Student: The target is a BrnT family toxin from Betaproteobacteria: MAAALEWDSAVIWPDTRRQYGEPRMAAIGYIGLRLYYVVFVDRAESRRVISLRKANQREVKRYAEA

The starting binder is an antibody Fv: VH: QVQLQQSGAELVRPGTSVKVSCKASGYTFTSYFMQWIKQRPGQGLEWIGVIFPGYGLTDYNANFKGKATLTADKSSSIVYMQLSSLTSDDSAVYFCARDPNLDYGFIEYWGQGTTLTVSS VL: DVVMTQTPLSLPVSLGDQASISCSSSQSVIVRKGETALHWYLQKPGQSPKLLIYKLSNRASGVPDRFSGSGSGTYFTLKISRVEAEDLGVYFCSQDSQSPDTFGGGTKLEIK

The predicted pose of the binder on its target:
């Protein structure tokens, strides 16, 4: 799942809406033909996807303007 | 062959909750999104939300946040949709549906529909 | 949200007629590589919707070649070259270029 997202071209920022012990990150990036919104955490040797969904209108605009 | 078998019709009172099910077979349950779609009588189709059972990931149309909750039981290959605080506006036929792959968003397989009637 | 608008709401025809159904989107539904995320479904009475055309012009498996989809920009058309009795029902367009997925209001193809 996470390996399918094109991380090199993704727009990534911290997800400050949550205050758990692990810092969460948000990203907008392509899987194939569609932009996806992803919430993830990085660990020493892995990236754990917490949520994944198709990007909405605002997120598509954010990706285009970055 | 892909099959989506939905639970039977429901007649319920306003203010209650209902849980409808969609049993999937003929494919790898944990590898595909399953969507839910509402159709009120004589009206169009409205996307409710989607679940990816492999990770338990969900997303909802803003119009259904707080109304619909999607869950999955991987061992039985069943997705459940719970609708809460029912009103007459919730009376509709509800479909589960499977997307092809993450790369596509059209719907190739549909369940047979579950009719919900909310009546006092 | 991308608003999908279908016309006409009802399309009475005689068997053998050519039929044309229009769908417009409030904004572009083009995705990567120039693909168009616009699809067409047919719902026969008492049945679930069934995929007819995906990504603008591709016929789904088992769909006869009398069905064709086309369009550009924000305007799209489904054509049926010779209407048969099995084609009657309600046609919906849809987009999935961005969340939420949205559908047109439907066009009922019916006998005059």
């Amino acid at each position: 799942m996470a390996a399918a997202l094109e991380w090199d071209s993704a727009v990534i920022w911290p997800d400050t809406r949550r205050q758990y012990g692990e810092p969460r990150m948000a990203a907008i990036g392509y899987i194939g033909l569609r932009l996806y919104y992803v919430v993830f955490v990085d660990r020493a040797e892995s990236r754990r996807v917490i949520s994944l969904r198709k990007a909405n209108q605002r997120e598509v605009k954010r990706y285009a303007e970055a | 062959q892909v099959q989506l078998q939905q639970s039977g019709a429901e007649l319920v009172r306003p203010g209650t909750s209902v849980k409808v099910s969609c049993k999937a077979s003929g494919y790898t349950f944990t590898s595909y999104f399953m969507q839910w779609i509402k159709q009120r009588p004589g009206q169009g189709l409205e996307w409710i939300g989607v679940i990816f059972p492999g990770y338990g990931l969900t997303d909802y149309n803003a119009n259904f946040k707080g109304k619909a909750t999607l869950t999955a039981d991987k061992s039985s290959s069943i997705v459940y949709m719970q609708l809460s605080s029912l009103t007459s506006d919730d009376s509709a036929v509800y479909f589960c549906a499977r997307d092809p792959n993450l790369d596509y968003g059209f719907i190739e397989y549909w369940g047979q529909g579950t009719t919900l009637t909310v009546s006092s | 949200d991308v608003v999908m608008t279908q016309t006409p709401l009802s399309l009475p025809v005689s068997l053998g007629d050519q039929a044309s159904i229009s769908c417009s989107s409030s904004q572009s539904v083009i995705v990567r590589k120039g693909e168009t995320a616009l699809h067409w479904y047919l719902q026969k009475p008492g049945q679930s919707p069934k995929l007819l055309i995906y990504k603008l012009s591709n016929r789904a498996s088992g769909v006869p070649d009398r069905f064709s989809g086309s369009g550009s920009g924000t305007y799209f058309t489904l054509k049926i070259s010779r209407v048969e009795a099995e084609d009657l029902g309600v046609y919906f367009c849809s987009q999935d270029s961005q969340s939420p997925d949205t559908f047109g209001g439907g066009t009922k193809l019916e006998i005059k």

Where do they meet?

Tutor: Mainly along the target's Y30 to Y36 and V49 to Q57, stretches rich in strand and loop, plus M1 and E6. All structures and outcomes here are computational predictions, not assay results. H: and L: mark the antibody's heavy and light chains, each numbered sequentially; unprefixed residues are the target's.

Student: What does L:S99R do in CDR-L3?

Tutor: Predicted binding is reduced. The serine rests against K54 and shares a backbone hydrogen bond with A55. Arginine has no reliable pose, but may bring unwelcome bulk and positive charge beside the lysine.

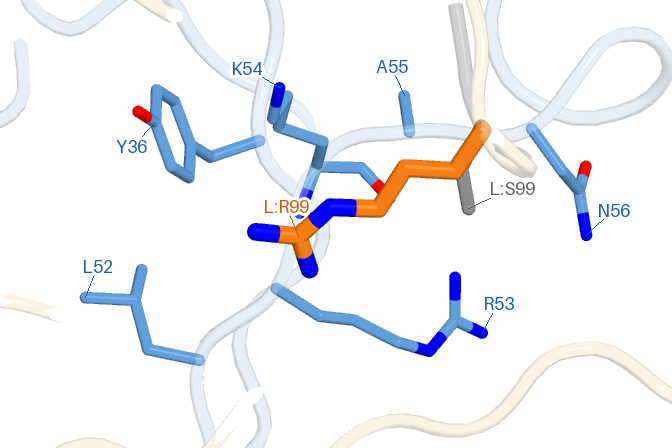
L:S99R overlaid on the baseline pose near K54 and A55, with the old side chain gray, the new orange and target residues blue. In every panel, a dashed line is a polar contact in that particular model; only those that persist from model to model count as bonds in the text.

Student: And H:D103Y, in CDR-H3?

Tutor: Predicted binding is essentially unchanged. The aspartate only grazes I31 to R34, so perhaps little is at stake. The tyrosine's placement is uncertain.

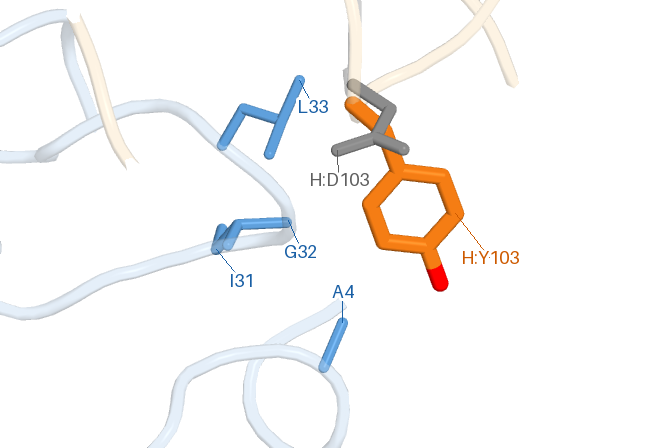
H:D103Y beside I31, G32 and L33.

Student: What about H:F52M+H:Y104F+L:D96E?

Tutor: The design is about as likely to bind, by the model. Originally H:F52 contacts M1, H:Y104 brushes R34, and L:D96 forms salt bridges with R34 and K54. The replacements keep broadly similar chemistry, which may explain the tolerance, though no dependable pose emerges.

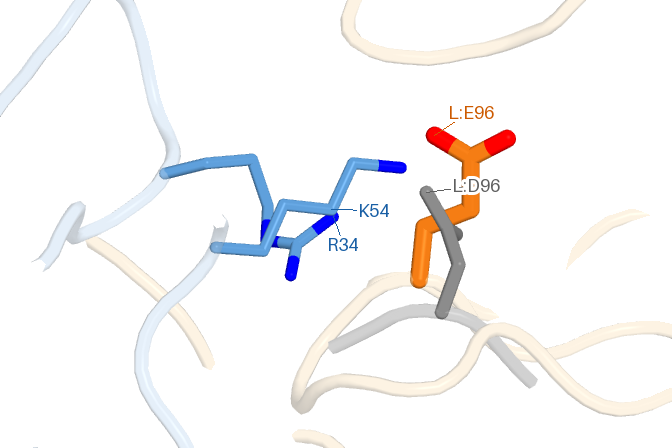
L:D96E with R34 and K54.

Student: Suppose we make H:L57F, in CDR-H2?

Tutor: That is expected to help, and it becomes the baseline. Leucine covers S51 and L52, while the ring also reaches V49 and I50. The broader packing seems to outweigh lost hydrogen bonds from L:D96 to R34 and L:Q98 to Q57.

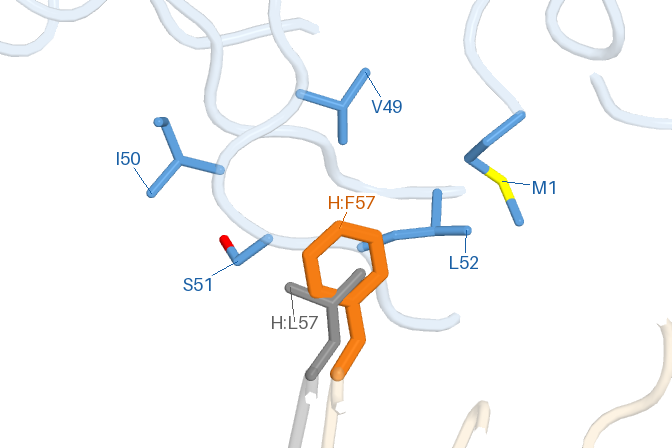
H:L57F against V49, I50, S51 and L52.

Student: How does H:L102G fare?

Tutor: It is less likely to bind, by the model. Glycine trades leucine's packing on I31 for a backbone hydrogen bond with L33, and H:D99 gains a salt bridge with K54. However, H:D103 loses G32 and H:Y104 loses R34, suggesting that CDR-H3 settles less favorably.

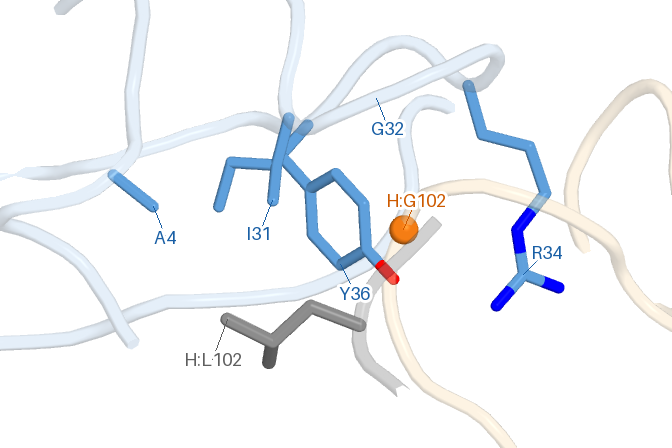
H:L102G near I31, G32, R34 and Y36.

Student: What happens with H:F57S+L:Q27S+L:R32A?

Tutor: Predicted binding is greatly reduced, with no trustworthy pose. This removes the ring on the strand, the glutamine that hydrogen-bonds to Q57, and the CDR-L1 arginine that pairs with E6 and lies against Y30 and L33. Any of them could contribute.

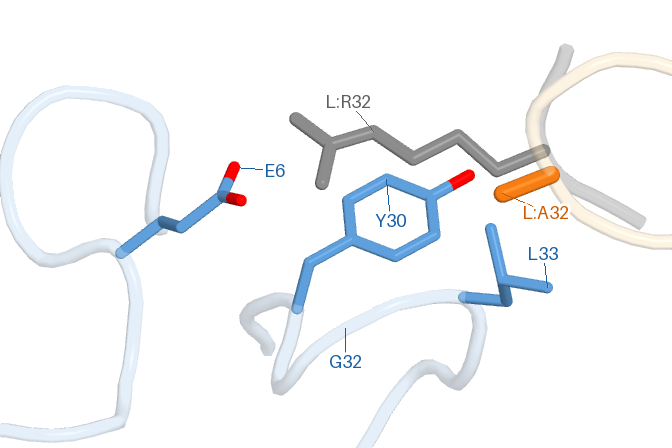
L:R32A with E6, Y30, G32 and L33.

Student: And H:Y55M+H:D59L+L:D96N?

Tutor: The combination is expected to hurt badly. In the baseline, H:Y55 contacts M1, H:D59 contacts R53, and L:D96 pairs with R34. Removing acids beside arginines is a plausible cause, but the new geometry is unresolved and no mutation is isolated.

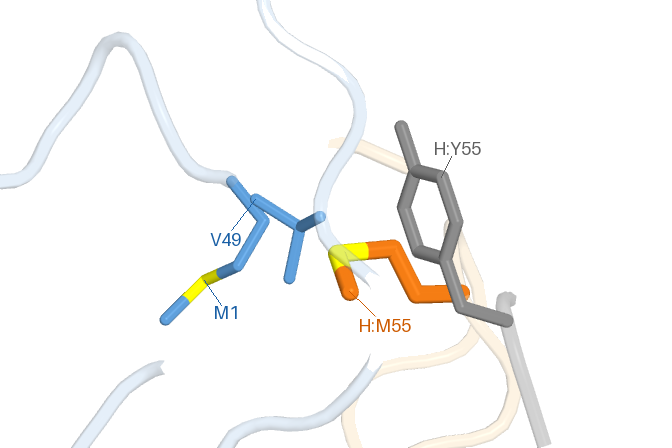
H:Y55M near M1 and V49.

Student: What does L:D101S do?

Tutor: It reduces predicted binding. This CDR-L3 aspartate forms a salt bridge with K54, which the neutral serine hardly reaches. The charge pair probably matters.

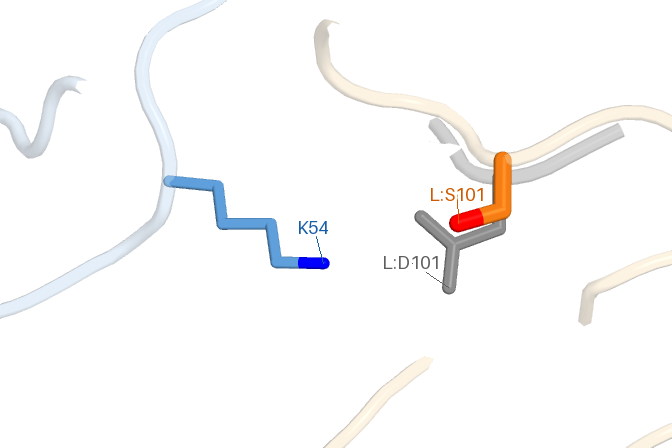
L:D101S beside K54.

Student: How about L:R32Q?

Tutor: The design is much less likely to bind, by the model. Besides pairing with E6 and packing on Y30 and L33, arginine hydrogen-bonds to the backbone at G32 and L33. Glutamine, which cannot be placed reliably, presumably lacks the necessary reach and charge.

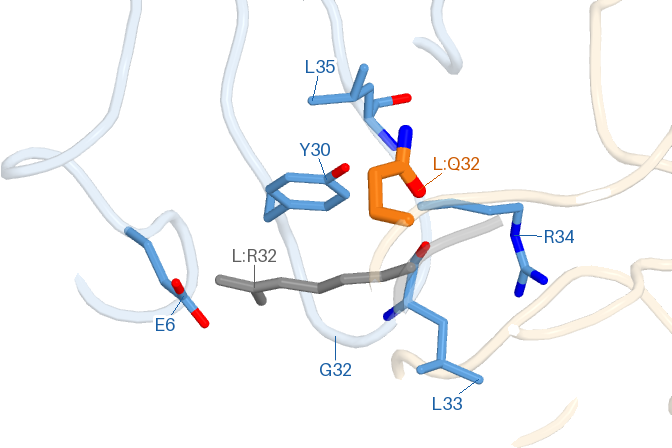
L:R32Q overlaid on the baseline pose near E6, Y30, G32 and L33.

Student: And H:D59E, in CDR-H2?

Tutor: Predicted binding is reduced. Aspartate sits against R53, and glutamate keeps the charge, so its extra length may fit poorly. There is no firm pose to confirm that.

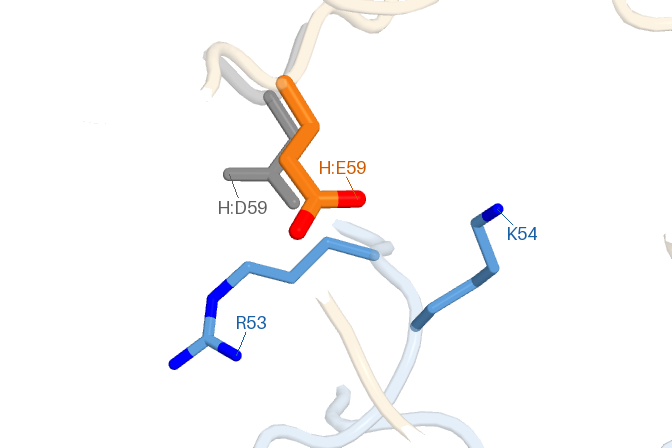
H:D59E near R53 and K54.

Student: What about H:F57M?

Tutor: It is expected to hurt considerably. The ring spans V49 to L52, while methionine's position is uncertain. Being hydrophobic is apparently not enough here, though the contacts don't explain so large a drop.

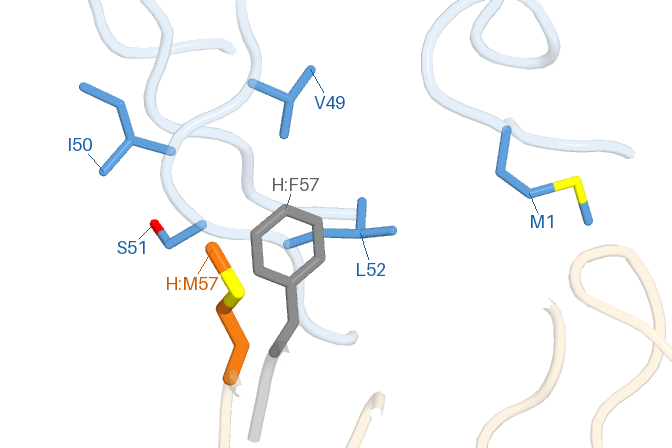
H:F57M beside V49, I50, S51 and L52.

Student: How does H:D103E+H:Y104W+L:V31T do?

Tutor: Predicted binding falls sharply. In the baseline, H:D103 touches G32, the H:Y104 backbone hydrogen-bonds to R34, and L:V31 lies against L33. Added CDR-H3 bulk or a hydroxyl beside L33 might be responsible, but without a credible pose the cause stays open.

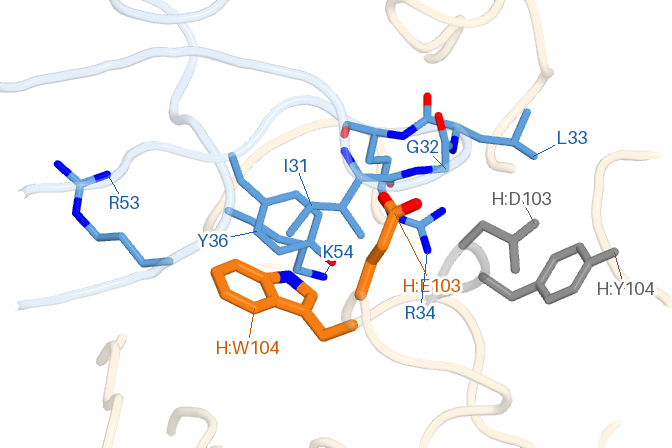
H:D103E+H:Y104W overlaid on the baseline pose near G32, L33, R34 and K54.

Student: What comes of L:Q98P, in CDR-L3?

Tutor: Predicted binding is improved, so it joins H:F57 in the baseline. Glutamine touches Q57, whereas proline meets both N56 and Q57 and may stiffen the loop. The L:D96 backbone gains a hydrogen bond to K54, although H:F33 loses its contact with Y36 and H:Y104 its bond to R34.

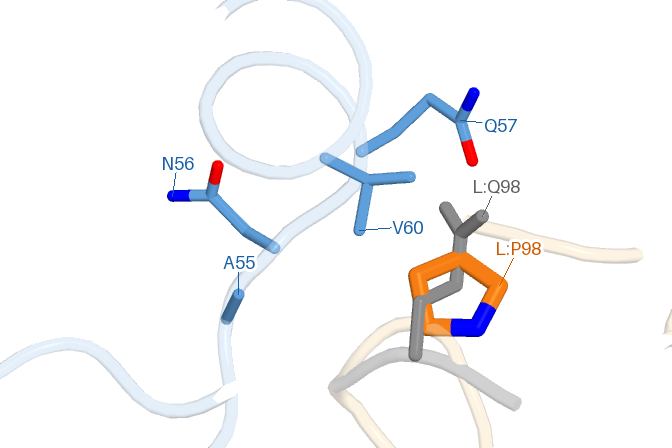
L:Q98P with A55, N56, Q57 and V60.

Student: And H:F57N+H:Y104E+L:V31L?

Tutor: This design is more likely to bind, by the model, and becomes the baseline. Asparagine exchanges the ring's broad packing for hydrogen bonds to S51 and the L52 backbone. H:104 gives up tyrosine's contacts with K54 for a salt bridge with R34, and leucine at L:31 touches R34 as well as L33. H:F33 also gains Y36 and R53, and H:F52 gains L52. No single mutation can take the credit.

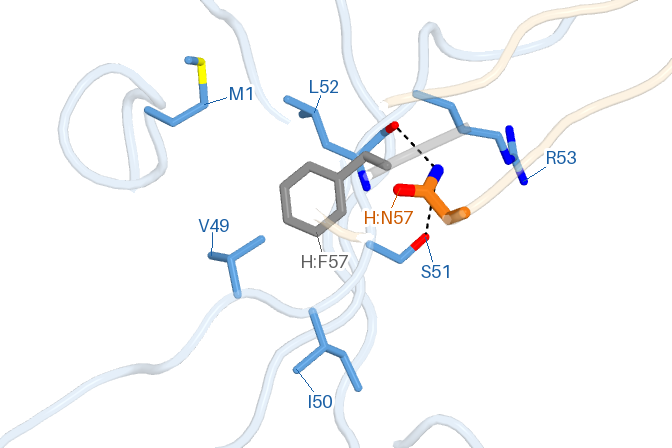
H:F57N along V49, I50, S51, L52 and R53.

Student: What does H:F33Y do in CDR-H1?

Tutor: It greatly reduces predicted binding. Phenylalanine nestles against Y36, L52 and R53, while tyrosine instead hydrogen-bonds to the L52 backbone. H:N57 loses its bond to S51 and H:E104 its salt bridge with R34, so accommodating the hydroxyl seems to disturb the wider interface.

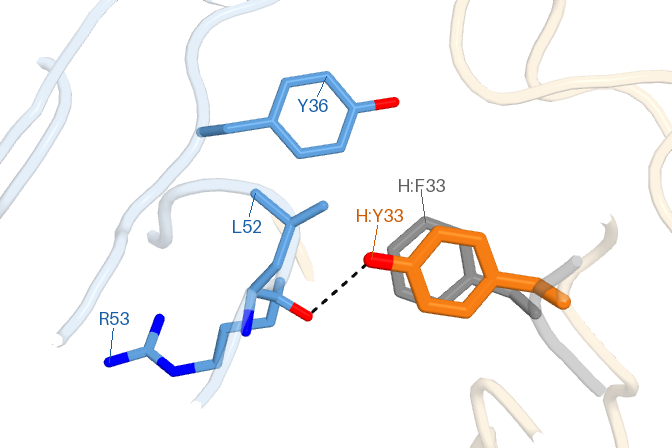
H:F33Y with Y36, L52 and R53.

Student: What about H:F33S+L:L31M+L:S99G?

Tutor: It is far less likely to bind, by the model. Serine at H:33 makes no lasting contact, methionine still covers L33 and R34, and glycine keeps the backbone bond to A55 but loses the packing on K54. New contacts, including a salt bridge from H:D59 to R53, accompany losses at H:Y55, H:N57 and H:D103. The missing ring is a plausible cause, though it is not isolated.

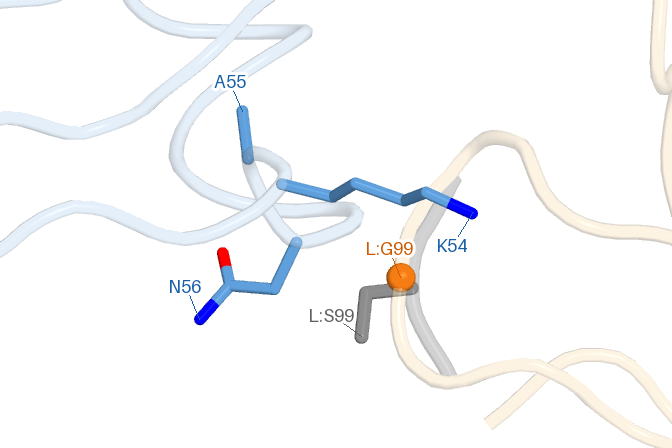
L:S99G beside K54, A55 and N56.

Student: Which design is best overall?

Tutor: Relative to the start, it is H:L57N+H:Y104E+L:V31L+L:Q98P. Predicted binding is greatly improved, with moderate confidence in the interface. Its sequence is: VH: QVQLQQSGAELVRPGTSVKVSCKASGYTFTSYFMQWIKQRPGQGLEWIGVIFPGYGNTDYNANFKGKATLTADKSSSIVYMQLSSLTSDDSAVYFCARDPNLDEGFIEYWGQGTTLTVSS VL: DVVMTQTPLSLPVSLGDQASISCSSSQSVILRKGETALHWYLQKPGQSPKLLIYKLSNRASGVPDRFSGSGSGTYFTLKISRVEAEDLGVYFCSQDSPSPDTFGGGTKLEIK

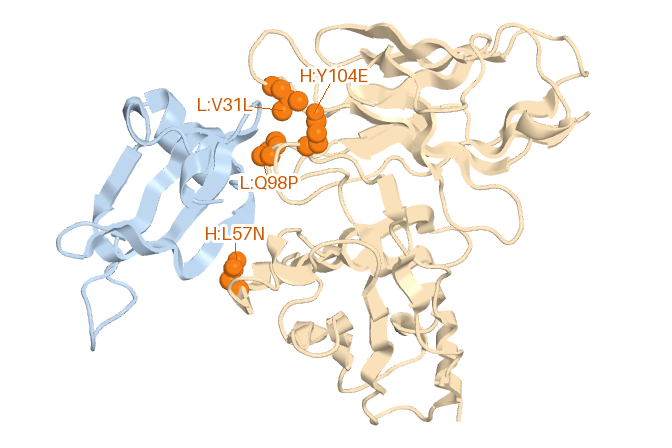
The final complex, with the target pale blue, the binder pale orange and side chains differing from the start as orange spheres.

Student: So what does this target want from a binder?

Tutor: The predictions favor arginine at L:32 facing E6, and acids facing the basic R34, R53 and K54. That means aspartate at H:59 and L:101, with L:D96 and H:E104 less firmly supported. They also favor phenylalanine at H:33 against Y36 and L52, leucine at H:102, and proline at L:98 beside N56 and Q57. Along the V49 to L52 strand, H:57 can offer an aromatic face or, together with H:E104 and L:L31, asparagine's hydrogen bonds.

The predictions argue against shortening and neutralizing L:R32, removing the charge of L:D101, lengthening H:D59, or adding a hydroxyl to H:F33. They likewise disfavor methionine at H:57, glycine at H:102, and arginine at L:99 beside K54.